Design review of a minibinder against a Paenibacillus diguanylate cyclase

The site on the diguanylate cyclase from Paenibacillus sp. CAA11 posed a problem of mixed chemistry: a binder had to cover aliphatic and aromatic side chains on several helices while accommodating charged neighbours and a short loop. All structures and binding outcomes described here were computed, and none was measured.

Target sequence: MCSLRKKHEETYAHCVRVAMLAEKLADQIELSEKEKKSLMRGCFLHDIGKIMIPTEILDHKGKLNDTQWKIMKLHPVLGSEIVGAHPGIEEEIVLTVLHHHERWDGMGYPYNLRGEEIPFFSRVCAVVDAFDSMLSDRPYKKRKTIEDAKAELKKGMASQFDASLVDIFLDMPNEVLDIY

Starting binder, 71 residues: MISFKDLLDNPDSPFLIIFILLLYFEAAKKNGDKEAIKELKDFLRKALSNMPPKQRKLNIKVIRLFFPDFE

Folding the sequences together gives this model.
């Protein structure tokens, strides 16, 4: 019970930071104020589907087995259904949530979208989500420095991530990215 | 669908509740559910008051993405 509450608090805090990082990346791109707000909403909501994941999987310590991993992989679909059921949420936000785990190389989920088939906001979300995950303190894992996290993003260019978005992200000063 | 009263009375995951409530804000305003809006605002203010000032500022910014008039 206490461990599950801490996991939900960590998920929420992560989503807040991902939305803030998305704004910073969007400031380097020609997006309208409306588009920037939609991106930030999608990035904030990206992990909401985890509320439907069984607690024993969500709070699991160590590696998930193949069955648990298949269930965890449902959270983008589950999240998109939650978000899509609400009036006033644009389709673009629903797609951001649905596709935030697609990979540029087509090896992601849930639909193995490749390259520019992946919605643009989902490609942004993937970069900032990965960056925040590397800088966050986690049980059993020491967080990386900003420079180490940038180096890991660079390794993922054109495989996990849209390389043009990583290039833009890497050019931002560390001071701008330090919301930790 | 989870009722607002059940959601607000559950102390186990207040931040998870914020996820859901922010999603429903515009619908509650549109339906004219003034009691739900009031309870939601009161809950958010209480949750924010329990945060360090730096976290509070970030969270207010996120809340205003969905509820621009939030004070």
């Amino acid at each position: 019970m206490c461990s599950l509450r801490k996991k939900h608090e960590e998920t929420y805090a992560h989503c807040v930071r991902v939305a803030m990082l998305a704004e910073k990346l969007a400031d380097q791109i020609e997006l309208s104020e409306k588009e920037k707000k939609s991106l930030m909403r999608g990035c904030f909501l990206h992990d909401i589907g985890k509320i439907m994941i069984p607690t024993e999987i969500l709070d699991h310590k160590g590696k998930l087995n193949d069955t648990q991993w298949k269930i965890m992989k449902l959270h983008p679909v589950l999240g998109s259904e939650i978000v899509g059921a609400h009036p006033g949420i644009e389709e673009e936000i629903v797609l951001t949530v649905l596709h935030h785990h697609e990979r540029w190389d087509g090896m992601g989920y849930p639909y193995n979208l490749r390259g520019e088939e992946i919605p643009f906001f989902s490609r942004v979300c993937a970069v900032v989500d990965a960056f925040d995950s590397m800088l966050s303190d986690r049980p059993y894992k020491k967080r990386k420095t900003i420079e180490d996290a940038k180096a890991e993003l660079k390794k993922g260019m054109a495989s996990q991530f849209d390389a043009s978005l990583v290039d833009i992200f890497l050019d931002m000063p560390n001071e701008v990215l330090d919301i930790y | 669908m989870i009722s607002f009263k059940d959601l607000l009375d559950n102390p186990d995951s207040p931040f998870l509740i914020i996820f859901i409530l922010l999603l429903y804000f515009e619908a509650a305003k549109k339906n004219g559910d003034k009691e739900a809006i009031k309870e939601l605002k009161d809950f958010l203010r209480k949750a924010l008051s329990n945060m360090p000032p730096k976290q509070r500022k970030l969270n207010i910014k996120v809340i205003r993405l969905f509820f621009p008039d939030f004070e």

Labels such as F44 denote target residues, while binder residues are given by position. The binder engaged mainly through its second helix, including positions 15 to 31, and its fourth, including 58 to 66. Each variant was made from and compared with the reference, the best design up to that point.

The first variant changed F to G at position 15, F to M at 19 and E to A at 26. The phenylalanine at 15 had rested on E9 and Y12, that at 19 on Y12, C15, F44 and I48, and the glutamate had grazed G88. The predicted outcome was an improvement, and this became the reference. Methionine kept its predecessor's partners and alanine reached I89, while glycine made little contact and position 20 left I51. A flexible chain may have suited the hydrophobic patch better than a ring, though no mutation was isolated.

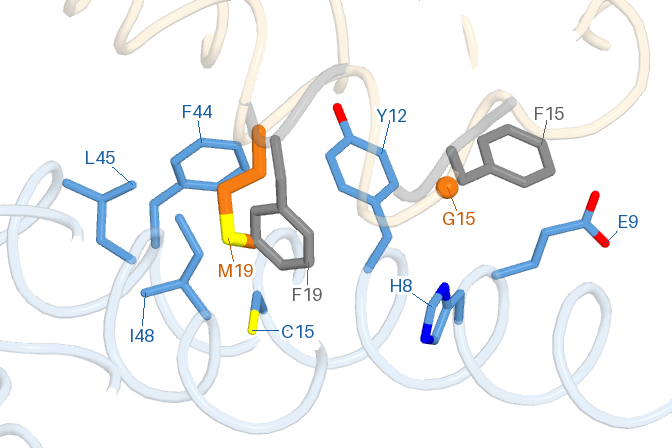
F to M at 19 and F to G at 15, with old side chains gray, new ones orange and target residues, including Y12 and F44, blue. Each close-up shows one of several predicted models, with close polar atoms joined by dashes; only those that persist from model to model count as bonds in the text.

Next came D to Y at loop position 12, which had brushed R5 and E9, and L to S at 65, which had touched M40 and made a backbone hydrogen bond with R41. The computed call on binding was strongly unfavorable. Tyrosine only skimmed R5, and serine kept both interactions. The contacts explained little, although small, polar serine probably covered M40 less well.

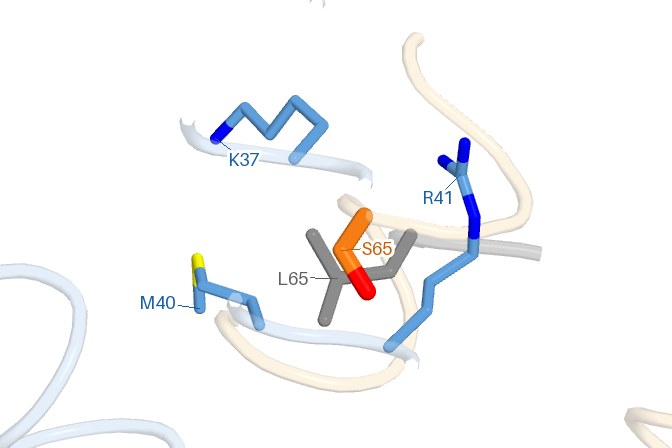
L to S at 65, beside K37, M40 and R41.

K to H at position 30, which lay against P87, was paired with V to M at 62, which sat on V16 and F44. The predicted affinity exceeded that of the reference, and both mutations were carried forward. Histidine added G88 and methionine added A19, while position 18 left Y12 and 61 left M20. Longer hydrophobic reach, fuller coverage of the target loop, or both could have helped.

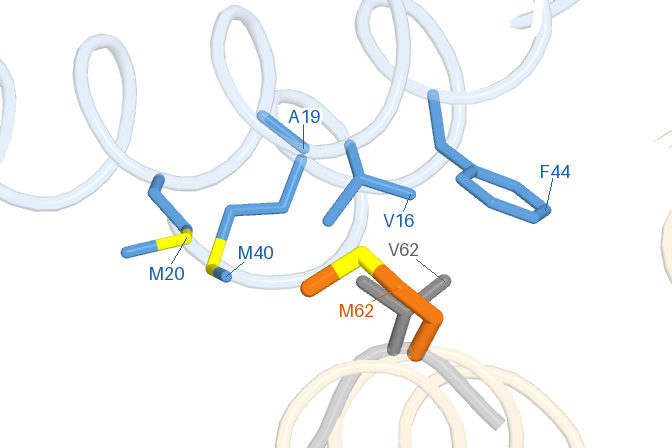
V to M at 62, among V16, A19 and F44.

G to I at position 15 and A to L at 26 enlarged residues that had grazed Y12 and touched I89, respectively. The pair was predicted to be highly detrimental. Isoleucine met E9 and Y12 and leucine stayed on I89, but position 27 lost its backbone hydrogen bond with P87. The added bulk may have shifted the helix against the target loop.

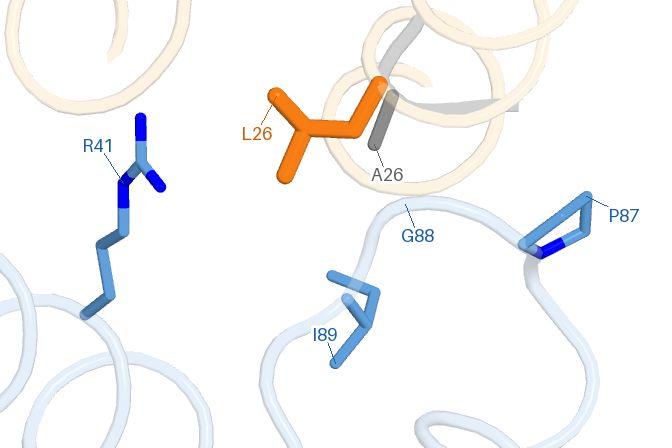
A to L at 26, near P87, G88 and I89.

Another variant changed H to Y at position 30, against P87 and G88, and M to I at 62, against V16, A19 and F44. Together these loosened modelled binding. Tyrosine kept the loop contacts, whereas isoleucine traded A19 for M20. Its shorter, branched chain may have fitted less well, and new contacts at positions 14, 18 and 61 did not compensate.

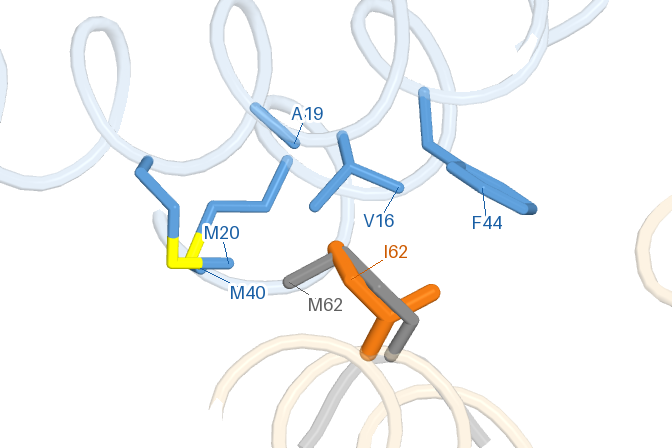
M to I at 62, with V16, A19, M20 and F44.

N to F at position 31, L to F at 58 and K to R at 61 replaced residues that had, in turn, brushed P87, touched M20 and formed a salt bridge with E23. The expected effect was weaker binding. Position 31 now leaned on P87 and the others kept their partners, but position 27 lost its packing against P87. The ring at 31 may have competed for that proline.

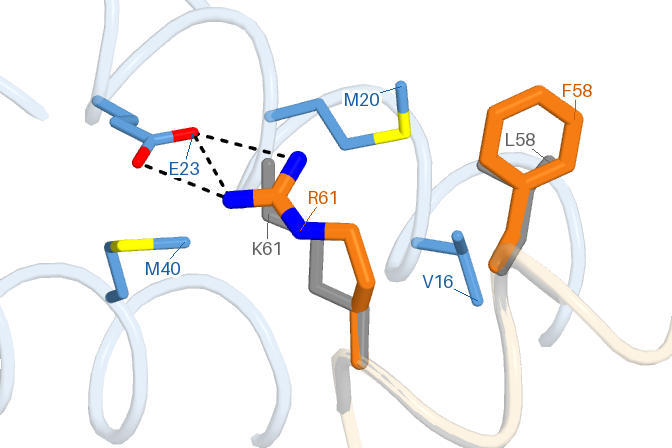
K to R at 61 and L to F at 58, near M20 and E23.

D to T at position 12, H to S at 30 and M to I at 62 altered the residues beside R5, on P87 and G88, and on V16, A19 and F44. The computed result was a loss of binding strength. Threonine skimmed R5 and H8, serine gave up G88, and isoleucine again exchanged A19 for M20. Those losses plausibly outweighed the contacts gained elsewhere.

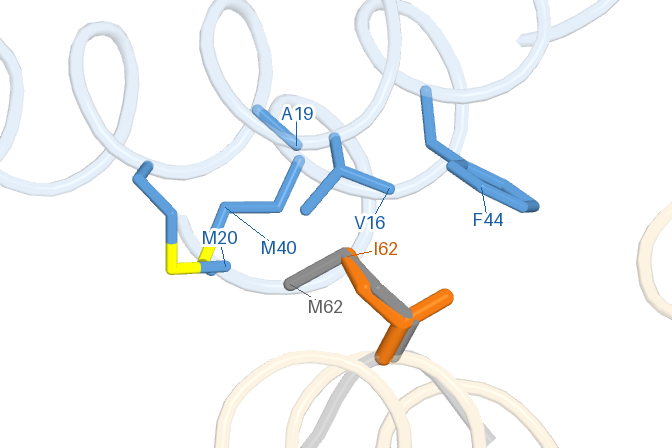
M to I at 62, surrounded by V16, A19, M20 and F44.

M to I at position 62 was also combined with L to I at 16, which had touched H8 and I51, and F to Y at 66, which had lain against R41, F44 and L45. The predicted verdict was strongly unfavorable. Position 16 kept its partners, but 62 lost A19, 58 lost M20, and tyrosine retained only R41. Its hydroxyl may have been poorly suited to the nonpolar surface of F44 and L45.

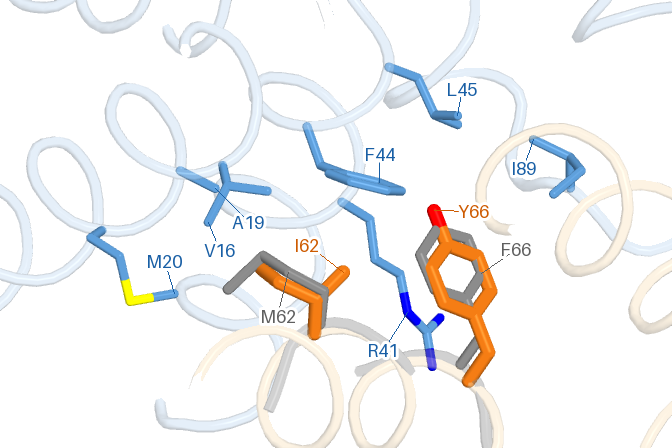
M to I at 62 and F to Y at 66, with A19, R41, F44 and L45.

D to N at position 12 removed the charge near R5, while M to A at 62 shortened the chain spanning V16, A19 and F44. Modelled affinity trailed the reference by far. Asparagine hydrogen-bonded to T55 and made a backbone hydrogen bond with H8, but alanine reached only F44. Links from positions 26, 27 and 58 to I89, P87 and M20 were lost, suggesting that an underfilled interface had shifted.

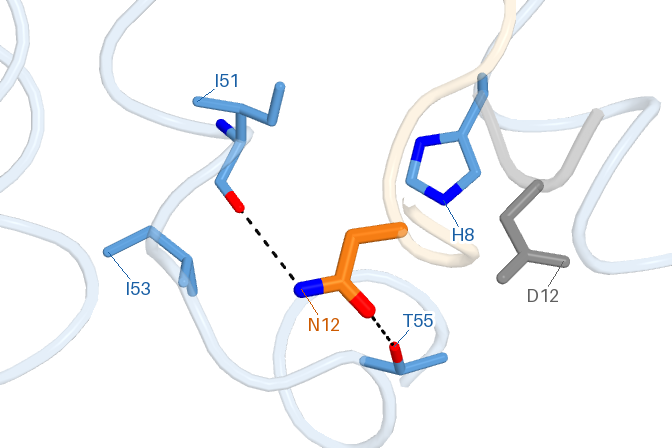
D to N at 12, near H8 and T55, with the old binder laid onto the new pose.

M to H at position 19 and L to H at 65 followed. The methionine had by now contacted Y12, C15, F44, L45 and I48, and the leucine M40 and R41. The mutations were predicted to be severely detrimental. The binder could not be placed reliably, so new contacts were unknown, but burying polar rings against hydrophobic residues was a plausible cost.

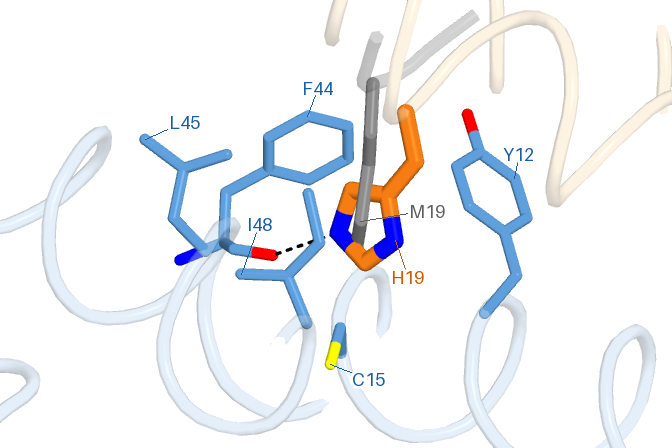
M to H at 19, with Y12, C15, F44, L45 and I48.

M to E at position 19, in that same patch, came with A to S at 26, on I89, and F to L at 66, on R41, F44 and L45. Built into the reference, they greatly loosened predicted binding. No dependable arrangement of the complex emerged. A buried carboxylate was a likely liability, though the other mutations could have contributed.

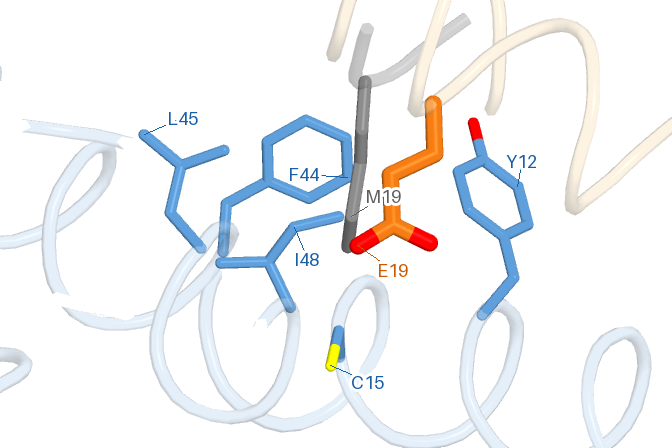
M to E at 19, with Y12, C15, F44, L45 and I48.

L to Y at position 65 and F to W at 66 enlarged the pair covering M40, R41, F44 and L45. Binding was expected to become much weaker. Both kept their partners, tyrosine added a hydrogen bond to E23 and tryptophan reached I89, while position 16 lost H8. The contacts did not account for so large a drop, though the bigger rings may have tilted the binder.

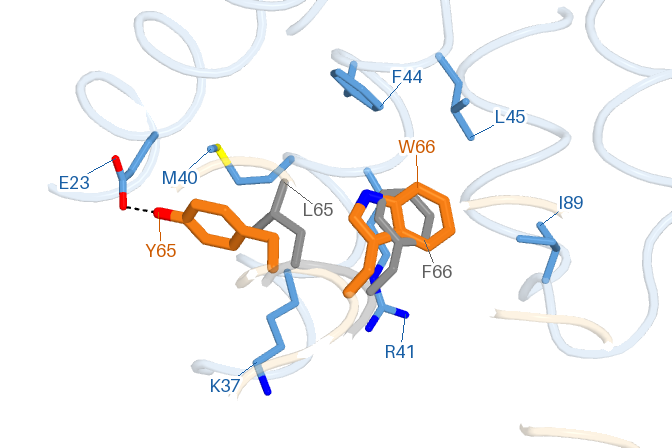
L to Y at 65 and F to W at 66, with E23, R41, F44 and I89.

D to G at position 12, beside R5, accompanied M to L at 19, which had touched Y12, C15, F44, L45 and I48. The modelled outcome was a large loss. Glycine still grazed R5 and leucine missed C15, while positions 18 and 23 gained Y12 and I48. A branched chain may have fitted poorly, or glycine may have made the binder's loop too flexible.

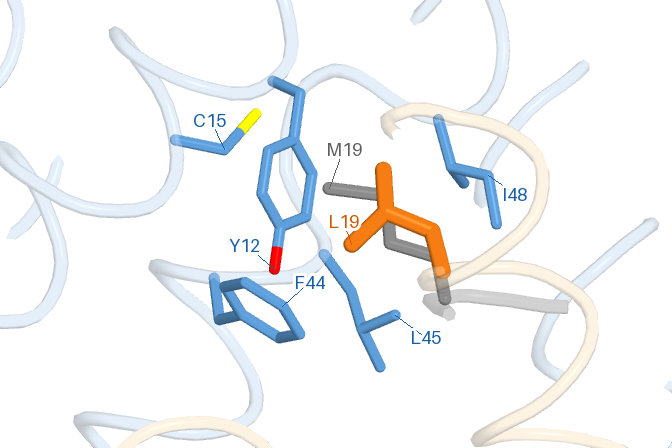
M to L at 19, among Y12, C15, F44, L45 and I48.

A to H at position 27, which had packed and backbone hydrogen-bonded with P87, joined M to I at 62 and F to Y at 66, both neighbours of F44. The computed call was strongly unfavorable. The pose was too uncertain to read. The latter two mutations had already fared poorly in another combination, so histidine could not be singled out.

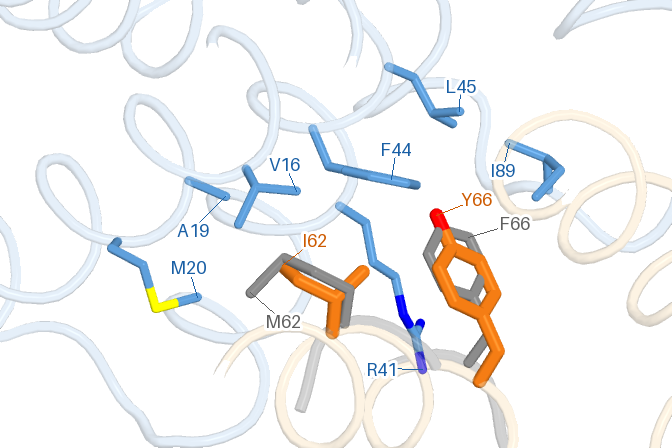
M to I at 62 and F to Y at 66, near V16, R41 and F44.

P to W at position 11, D to W at 12 and N to W at 31 changed peripheral residues: the first had no stable contact, and the others had brushed R5 and P87. Predicted affinity roughly equalled that of the reference, which was retained. Position 11 remained unengaged, while the other rings settled on R5 and P87. Extra packing at the rim apparently offered little.

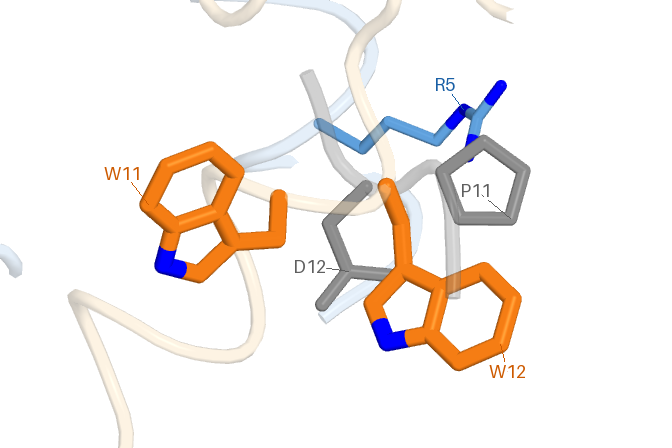
D to W at 12 and P to W at 11, with R5.

A to S at position 27, on P87, was paired with N to T at 59, which had touched and hydrogen-bonded to Y12. The pair was predicted to benefit binding and was kept. Both preserved their interactions, and serine added a hydrogen bond to H86. Position 13 gained a hydrogen bond to H8, 23 a backbone hydrogen bond with H86, and 51 contact with Y12. Small hydroxyl-bearing residues may have improved polar pairing without crowding, though neither was tested alone.

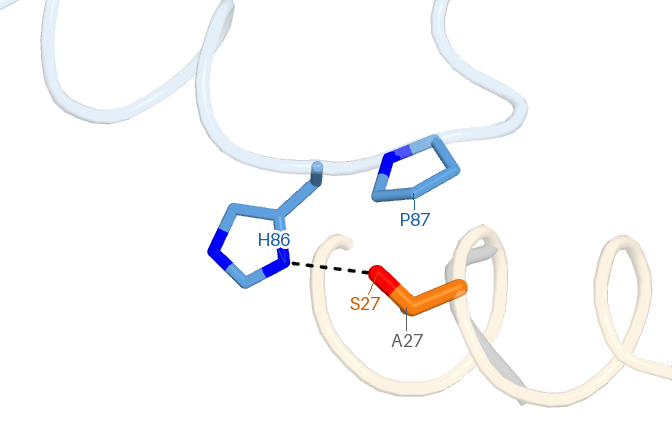
A to S at 27, beside H86 and P87.

That variant was the best overall, with a confidently modelled interface and predicted binding far better than at the start. It carried G at 15, M at 19, A at 26, S at 27, H at 30, T at 59 and M at 62.

Final sequence: MISFKDLLDNPDSPGLIIMILLLYFASAKHNGDKEAIKELKDFLRKALSNMPPKQRKLTIKMIRLFFPDFE

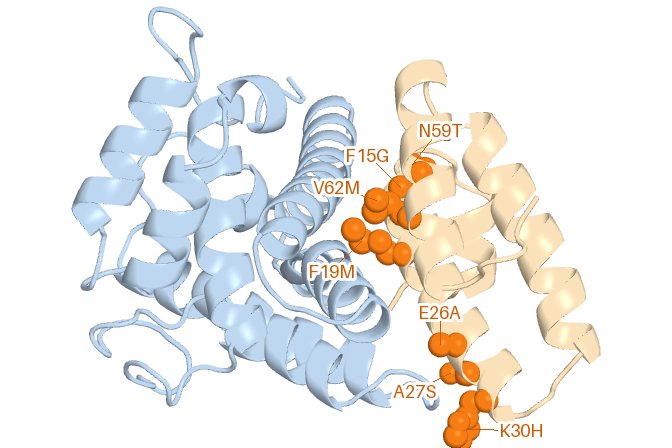
The final complex, with the target pale blue, the binder pale orange and side chains differing from the start as orange spheres.

Because mutations always came in groups, preferences at single positions remained inferences. The predictions favored a hydrophobic centre around F44, with flexible, unbranched methionines at 19 and 62, leucine at 65 and phenylalanine at 66, supported by leucines at 16, 22, 23 and 58. Around it they favored small residues at 15 and 26, serine at 27 and histidine at 30 against the target loop, and threonine at 59 hydrogen-bonding to Y12, with lysine at 61 still paired with E23. They disfavored polar or charged replacements at 19 and 65, shorter or branched chains at 19 and 62, and larger rings at 65 and 66, and gave no reward for bulk at the rim.